The target is the multi-ubiquitin domain-containing protein from bacteria; the sequence used may be one domain of it. The binder is a nanobody of 116 residues, and both chains are numbered sequentially from their first residue.

Target sequence: MTIVVNGREKTVTGKELSFAQLVALAFDTPPTGENIVFTITYRRGQGEKPEGSLVEGETVKIKKGMIFNVTATDKS

Starting binder sequence: QVQLVESGGGLVQPRGSLRLSCAASGFTLYDYRVSWYRQAPGKEREMVSTIIIVIDETNYSDSVKGRFTISRDNAKNTVYLHMNSLKPEDTAVYYCNAWQSGRNPWGQGTQVTVSS

A model of the two together, with the target as the first chain:
């Protein structure tokens, strides 16, 4: 199925993605540094609450056309 | 504990082939972006190839496209770099890196030397 991450289409084969998996696929060049914090939000998700956020250690059920925004913030 | 170990480097003739291995212990590569980098003497480290294992997405630098192939064996928790049509300019130390949020382990590097 196809989802959108940071405005780019990604082809995925599972029904769920974790926070770590979404961060790993979200950037062309991995942001590095000891103070980088990642934030994930989504929309067009499954069910009655199609929008939300994802925190470290969580997973989310995915569907075709689901849209993720993954942001890296340097809190230094 | 958390460790990446490269192997398979060596001395090879031009147009030869090598397979590099990057084996992980203490963690599972599936959730990571795994990359091969290389650094030749006097040059900056450069990305060679990347695999995002969970979606099986691969990318290559322009200098190696069509000659190198990155692959994985999830059962062995290992990523490979298949290098074909090697040139003297491919001579470098090749490093394996695994990246995810909050973790960025590197291997020790393996030397590849292509004789001129």
């Amino acid at each position: 199925m196809t989802i959108v991450v940071n405005g780019r289409e990604k082809t995925v084969t599972g029904k769920e993605l974790s926070f770590a998996q979404l961060v790993a696929l979200a950037f062309d060049t991995p942001p590095t540094g000891e103070n980088i914090v990642f934030t994930i939000t989504y929309r067009r998700g499954q069910g009655e609450k199609p929008e939300g956020s994802l925190v470290e250690g969580e997973t989310v059920k995915i569907k075709k056309g689901m849209i993720f925004n993954v942001t890296a913030t340097d809190k230094s | 504990q958390v460790q990446l170990v490269e192997s398979g480097g060596g001395l090879v003739q031009p147009r030869g082939s090598l397979r590099l291995s990057c084996a992980a212990s203490g963690f599972t590569l599936y959730d990571y972006r795994v990359s091969w980098y290389r650094q030749a003497p006097g040059k900056e480290r450069e990305m060679v190839s990347t695999i995002i294992i969970v979606i099986d997405e691969t990318n290559y630098s322009d200098s190696v496209k069509g000659r190198f192939t990155i692959s994985r064996d999830n059962a062995k928790n290992t990523v490979y770099l298949h290098m074909n049509s090697l040139k003297p300019e491919d001579t470098a130390v090749y490093y394996c890196n695994a990246w995810q949020s909050g973790r960025n382990p590197w291997g020790q590097g393996t030397q590849v030397t292509v004789s001129s």

The site centers on a target helix that presents A20, Q21, V23, A24 and L25. Beside it lie the loop residues F27, D28, P30 and P31 and the strand residues K10, V12 and F38. Much of this surface is greasy, with a positive charge at K10 and a polar side chain at Q21. The nanobody covers it with its three binding loops, CDR1, CDR2 and CDR3. Everything said here about structure or binding was calculated by a model; nothing was measured at the bench.

## Mutant 1: position 31

Looked at D to S at position 31, in CDR1. Predicted call: binding plainly enhanced, so S31 was carried forward. D31 hydrogen-bonded to the target's Q21 and rested against it, and S31 did both as well. The mutation removed a negative charge and shortened the side chain, but the contacts don't show why that helped.

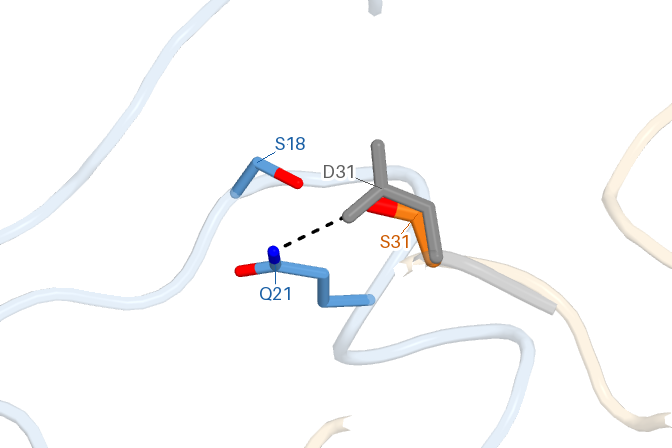
Close-up of D to S at position 31, with the old side chain gray, the new one orange, and target residues S18 and Q21 blue. These views use one predicted model apiece and draw its polar contacts as dashes; a bond that most other predictions lack is treated as absent in the text.

## Mutant 2: position 57

E to Q at position 57, in CDR2: predicted binding far down vs. the best design so far, which stayed as it was. E57 formed a salt bridge with the target's K10. With Q57, the model found no placement it could trust. Glutamine is close in size but uncharged, so the likely reason is the loss of that charge pairing.

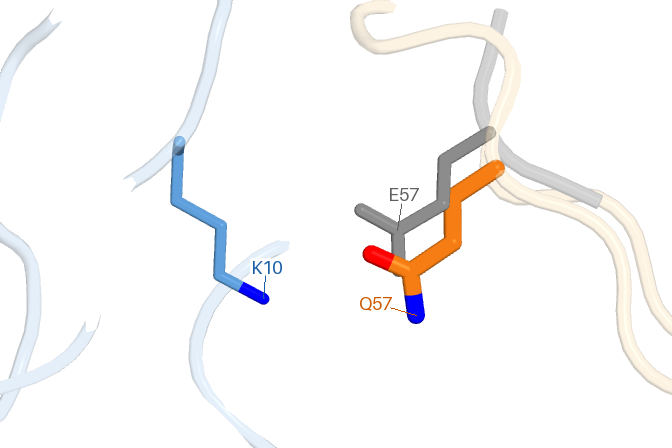
Close-up of E to Q at position 57, near target residue K10.

## Mutant 3: position 30

What Y to I at position 30 did, basically, was reduce predicted binding by a large margin, and Y30 was kept. This CDR1 residue only grazed the target's Q21, yet the isoleucine version had no reliable predicted pose. Isoleucine lacks tyrosine's aromatic ring and hydroxyl, but so slight a contact doesn't explain so large a drop.

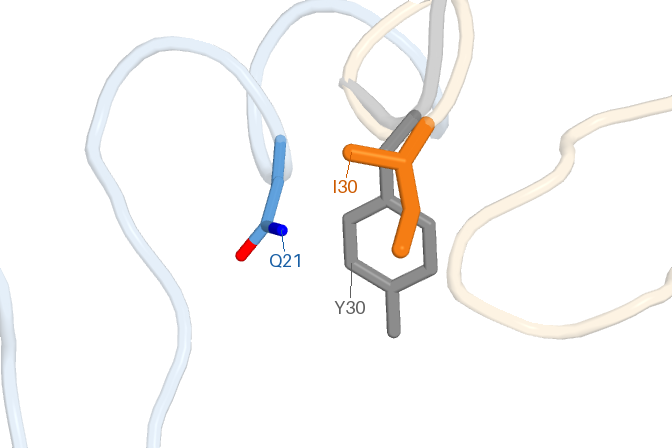
Close-up of Y to I at position 30, near target residue Q21.

## Mutant 4: position 100

For the binder carrying Q to N at position 100, in CDR3, the association with the target was predicted to be strongly favored over the best design so far, and N100 was carried forward. Q100 had only brushed the target's A20; N100 sat firmly against it. Nearby, W99 gained contact with F27 and S101 with F19, while R33 touched A24 but gave up a hydrogen bond to its backbone. Asparagine's shorter side chain probably let CDR3 sit closer.

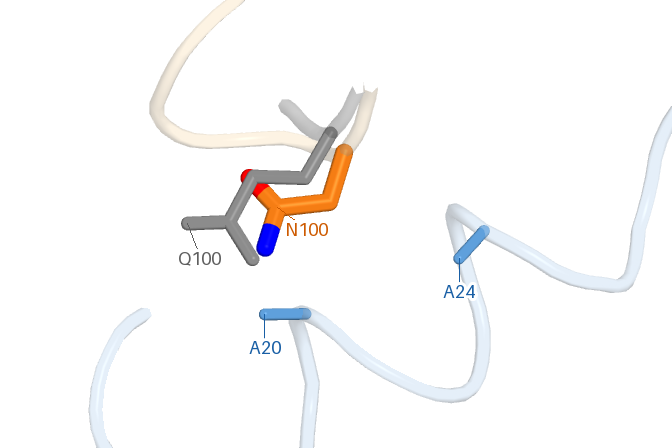
Close-up of Q to N at position 100, near target residues A20 and A24.

## Mutant 5: position 52

Looked at I to W at position 52, in CDR2. Predicted call: binding far weaker, so I52 stayed. I52 rested on the target's L25. W52 kept that contact, added D28 and hydrogen-bonded to the backbone of A24. Meanwhile, the binder's R33 lost its contact with A24 and its hydrogen bond to the backbone of F27. Tryptophan is much larger, and its bulk may have cost more at R33 than it earned.

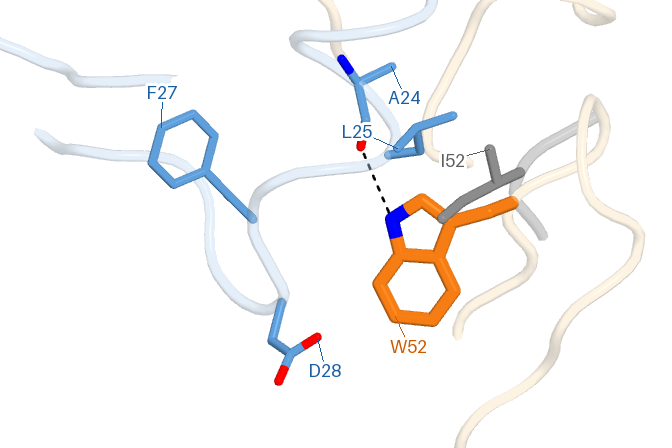
Close-up of I to W at position 52, near target residues A24, L25, F27 and D28.

## Mutant 6: position 101

S to I at position 101, in CDR3: predicted binding down vs. the best design so far, so S101 stayed. S101 touched the target's F19, V23 and F38 and hydrogen-bonded to E56. I101 kept the three greasy contacts but lost the bond to E56, and S31, R33 and W99 each dropped a contact. Isoleucine has no polar group to offer E56, which probably accounts for part of the loss.

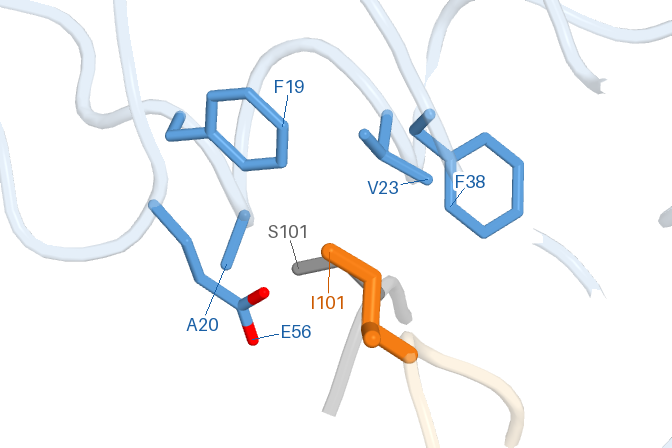
Close-up of S to I at position 101, near target residues F19, A20, V23, F38 and E56.

## Mutant 7: position 33

What R to Y at position 33 did, basically, was sharply reduce predicted binding, and R33 was kept. From CDR1, R33 hydrogen-bonded to the backbone of the target's F27 and D28 and lay against A24 and P30. With Y33, the model could not place the binder with confidence. Tyrosine is uncharged and has less hydrogen-bonding capacity, so it probably could not replace that network.

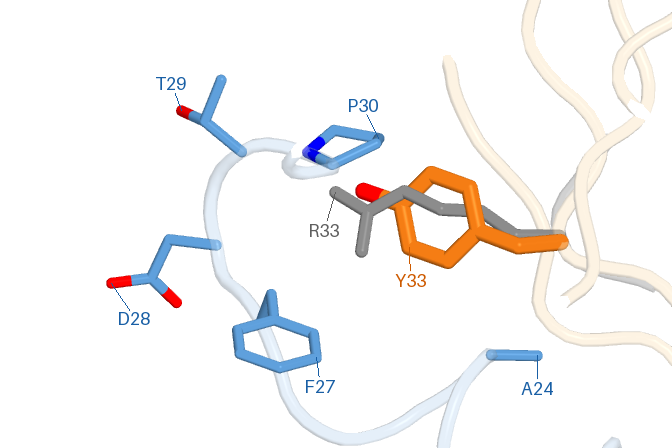
Close-up of R to Y at position 33, laid onto the earlier design's pose, near target residues A24, F27, D28, T29 and P30.

## Mutant 8: positions 31, 55, 101 and 104

For the binder carrying S to D at position 31, I to V at 55, S to T at 101 and N to G at 104, the association with the target was predicted to be strongly disfavored relative to the best design so far, which stood. D31 kept both contacts with Q21. V55, in CDR2, held L25 but lost V12, as might be expected of a smaller side chain. T101 lost F38 and its hydrogen bond to E56. G104, in CDR3, touched nothing steadily, though N104 had only grazed T32. The four mutations came together, so the blame can't be divided.

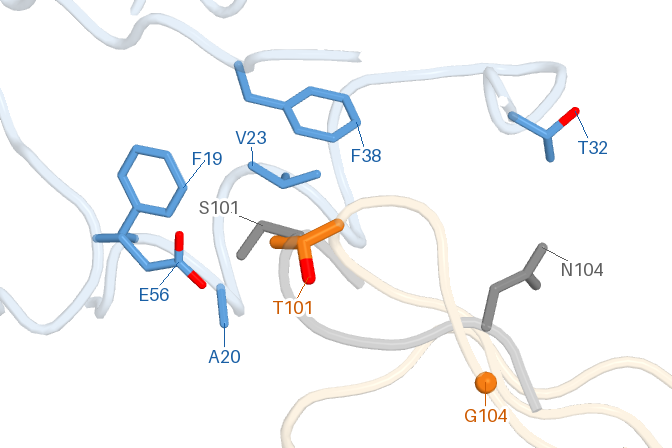
Close-up of S to T at position 101 and N to G at position 104, near target residues F19, A20, V23, T32, F38 and E56.

## Mutant 9: position 104

Looked at N to Q at position 104, in CDR3. Predicted call: next to no change in binding, and N104 was kept. N104 barely reached the target's T32, and Q104 made no lasting contact. R33 gained a hydrogen bond to the backbone of A24. Both side chains are polar and neutral, and there was little contact here to lose.

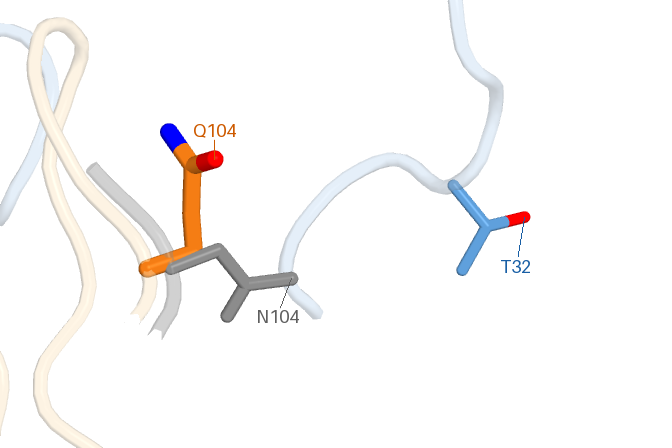
Close-up of N to Q at position 104, near target residue T32.

## Mutant 10: position 54

V to K at position 54, in CDR2: predicted binding far down vs. the best design so far, so V54 stayed. V54 rested on the target's Q21; K54 only skimmed Q21 and T13. The whole pose shifted, and S31 lost both its contacts with Q21. R33 and Y37 picked up new contacts with D28, but these did not compensate. A long, charged lysine probably suits this snug spot poorly.

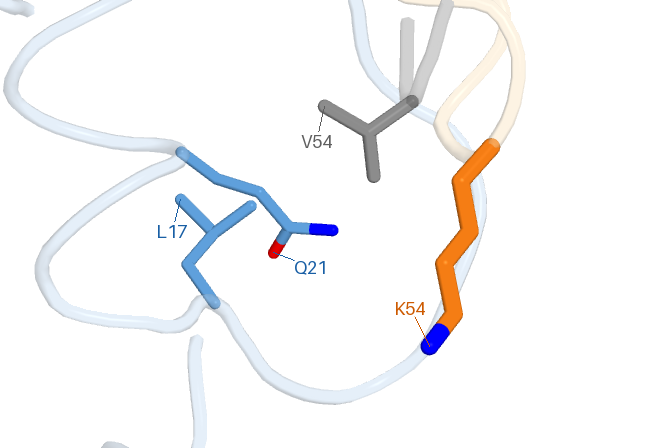
Close-up of V to K at position 54, near target residues L17 and Q21.

## Mutant 11: position 33

What R to K at position 33 did, basically, was reduce predicted binding, plainly though not drastically, and R33 was kept. K33 still hydrogen-bonded to the backbone of the target's F27 and D28, but it lost the contacts with A24 and P30. Lysine keeps the positive charge, so charge alone does not seem to be enough here.

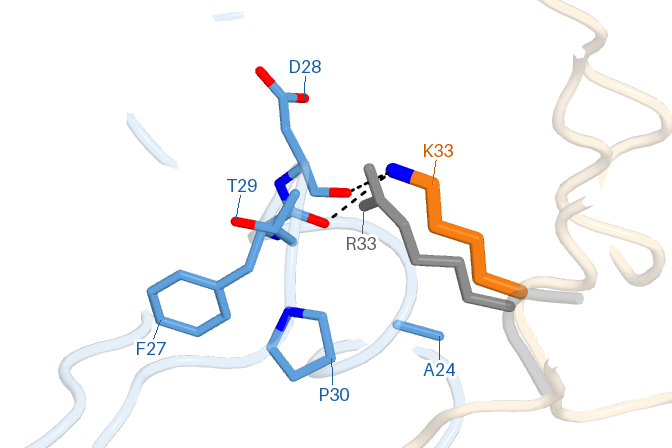
Close-up of R to K at position 33, near target residues A24, F27, D28, T29 and P30.

## Mutant 12: positions 31, 55, 57 and 99

For the binder carrying S to T at position 31, I to V at 55, E to Y at 57 and W to Q at 99, the association with the target was predicted to be strongly disfavored relative to the best design so far, which was retained. No dependable pose emerged. At stake were E57's salt bridge with K10 and W99's broad contact, from CDR3, with V23, A24, F27, P30, P31 and F38. Losing that charge and that large aromatic ring could each have hurt, but the mutant doesn't separate them.

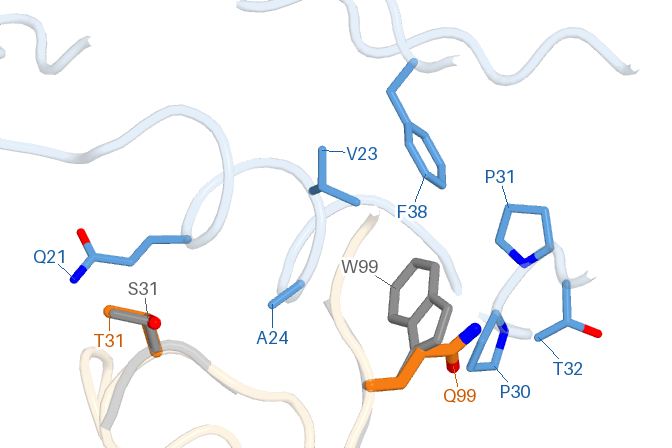
Close-up of W to Q at position 99 and S to T at position 31, laid onto the earlier design's pose, near target residues Q21, V23, A24, P30, P31, T32 and F38.

## Mutant 13: position 55

Looked at I to K at position 55, in CDR2. Predicted call: binding greatly reduced, so I55 stayed. I55 sat against the target's V12 and L25, and with K55 the predicted pose was no longer trustworthy. Lysine puts a positive charge where a greasy side chain had been, and K10 is close by, so repulsion may have added to the problem.

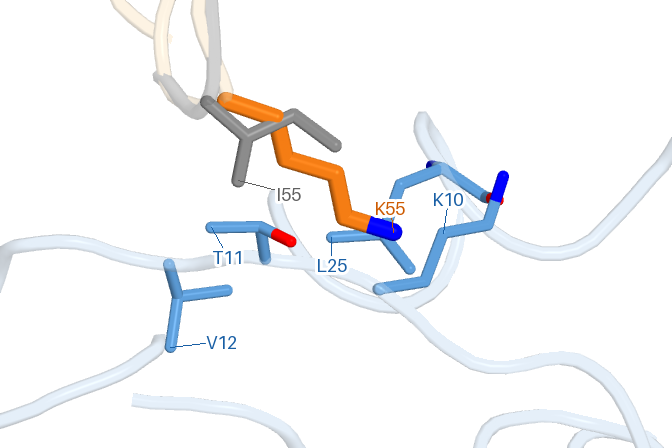
Close-up of I to K at position 55, laid onto the earlier design's pose, near target residues K10, T11, V12 and L25.

## Mutant 14: position 52

I to F at position 52: predicted binding far down vs. the best design so far, and I52 remained. I52 touched the target's L25, while F52 left the model without a clear placement. Phenylalanine is also greasy, so the likelier trouble is its larger, flat ring.

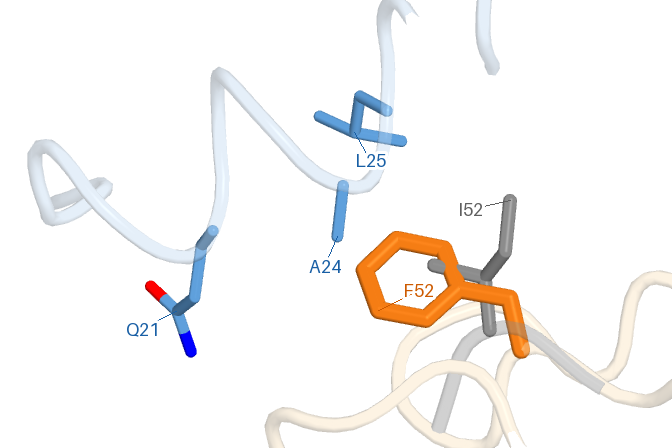
Close-up of I to F at position 52, near target residues Q21, A24 and L25.

## Mutant 15: positions 31, 52, 55 and 102

What S to D at position 31, I to V at 52, I to V at 55 and G to P at 102 did together, basically, was reduce predicted binding by a wide margin, and none was carried forward. D31 kept its hydrogen bond to Q21 but not the closer packing. V52 held L25 and added A24, while V55 lost V12. P102, in CDR3, only brushed E56, and S101 lost its hydrogen bond there. Proline is rigid and may have disturbed the loop, but no single mutation can be blamed.

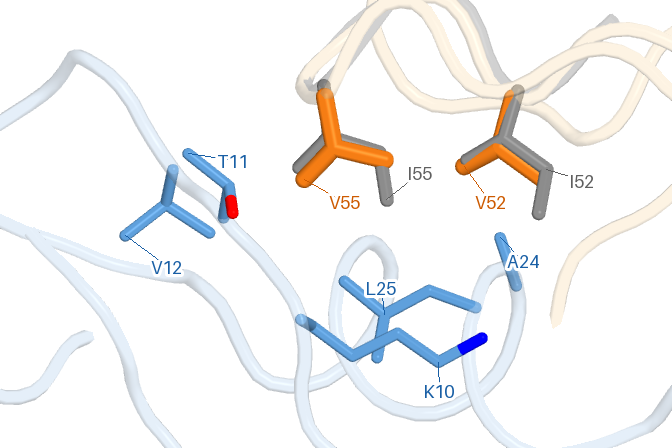
Close-up of I to V at positions 55 and 52, near target residues K10, T11, V12, A24 and L25.

## Mutant 16: positions 30, 31, 32 and 57

For the binder carrying Y to Q at position 30, S to T at 31, Y to G at 32 and E to N at 57, the association with the target was predicted to be far less favorable than for the best design so far, which was kept. The model gave no convincing pose. Y30 and Y32, both in CDR1, had only light contact with Q21 and A24, whereas E57 held the salt bridge with K10. Asparagine carries no charge to keep that bridge, a plausible contributor among four changes.

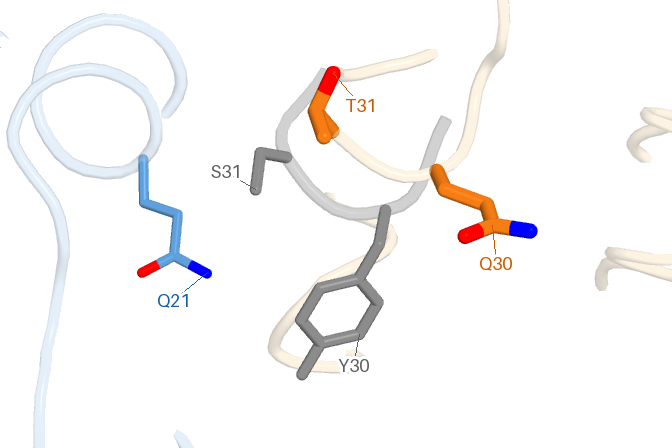
Close-up of S to T at position 31 and Y to Q at position 30, near target residue Q21.

## Mutant 17: positions 31, 52, 99 and 102

Looked at S to D at position 31, I to V at 52, W to F at 99 and G to R at 102. Predicted call: binding plainly enhanced, and all four were carried forward. D31, V52 and F99 kept the contacts of the residues they replaced. R102 was the clear newcomer, forming a salt bridge with the target's E56, where G102 had made no steady contact. R33 gained hydrogen bonds to the backbone of A24 and L25, but lost the one to D28 and came near the like-charged K10. The new pairing of opposite charges probably helped, though its share can't be isolated.

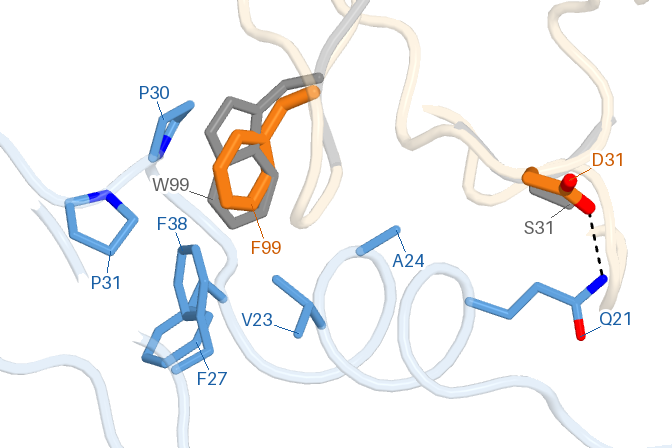
Close-up of W to F at position 99 and S to D at position 31, near target residues Q21, V23, A24, F27, P30, P31 and F38.

## The final design

The last mutant was the best overall, predicted to bind far better than the starting design. It differs from the start by I to V at position 52, W to F at 99, Q to N at 100 and G to R at 102; position 31 is back to D.

Final binder sequence: QVQLVESGGGLVQPRGSLRLSCAASGFTLYDYRVSWYRQAPGKEREMVSTIVIVIDETNYSDSVKGRFTISRDNAKNTVYLHMNSLKPEDTAVYYCNAFNSRRNPWGQGTQVTVSS

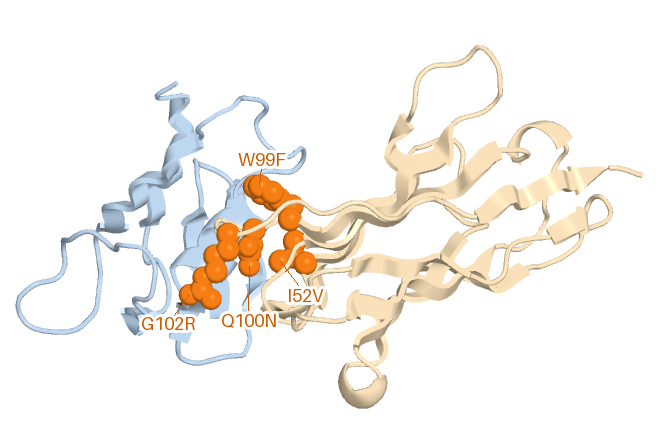
The whole final complex, with the target pale blue, the binder pale orange, and the side chains that differ from the start shown as orange spheres.

## What this target wants from a binder

The predictions favor a negative charge at position 57 to pair with the target's K10; Q alone did badly there, and Y and N failed in mixed company. They favor arginine at 33, since K was worse and Y much worse.

In CDR2, they favor modest greasy side chains. At 52, W and F were far worse, while V appeared in one poor combination and one good one. At 55, I is the safe choice: K did badly, and V came only in losing groups. At 54, V was much preferred to K.

In CDR3, a large aromatic at 99 covers the greasy surface from V23 to F38; F was accepted within a winning group, and Q appeared in a losing one. N at 100 was a large predicted gain on its own. S at 101 beat I and can reach E56, as can R at 102, though R was tested only in company. Position 104 tolerated N or Q.

In CDR1, Y at 30 is worth keeping, although its contacts don't say why. Position 31 is less settled: S beat D on its own, yet D returned in the best design. Above all, the predictions advise against giving up the charge at 57, placing lysine at 54 or 55, or forcing a bulky ring into 52.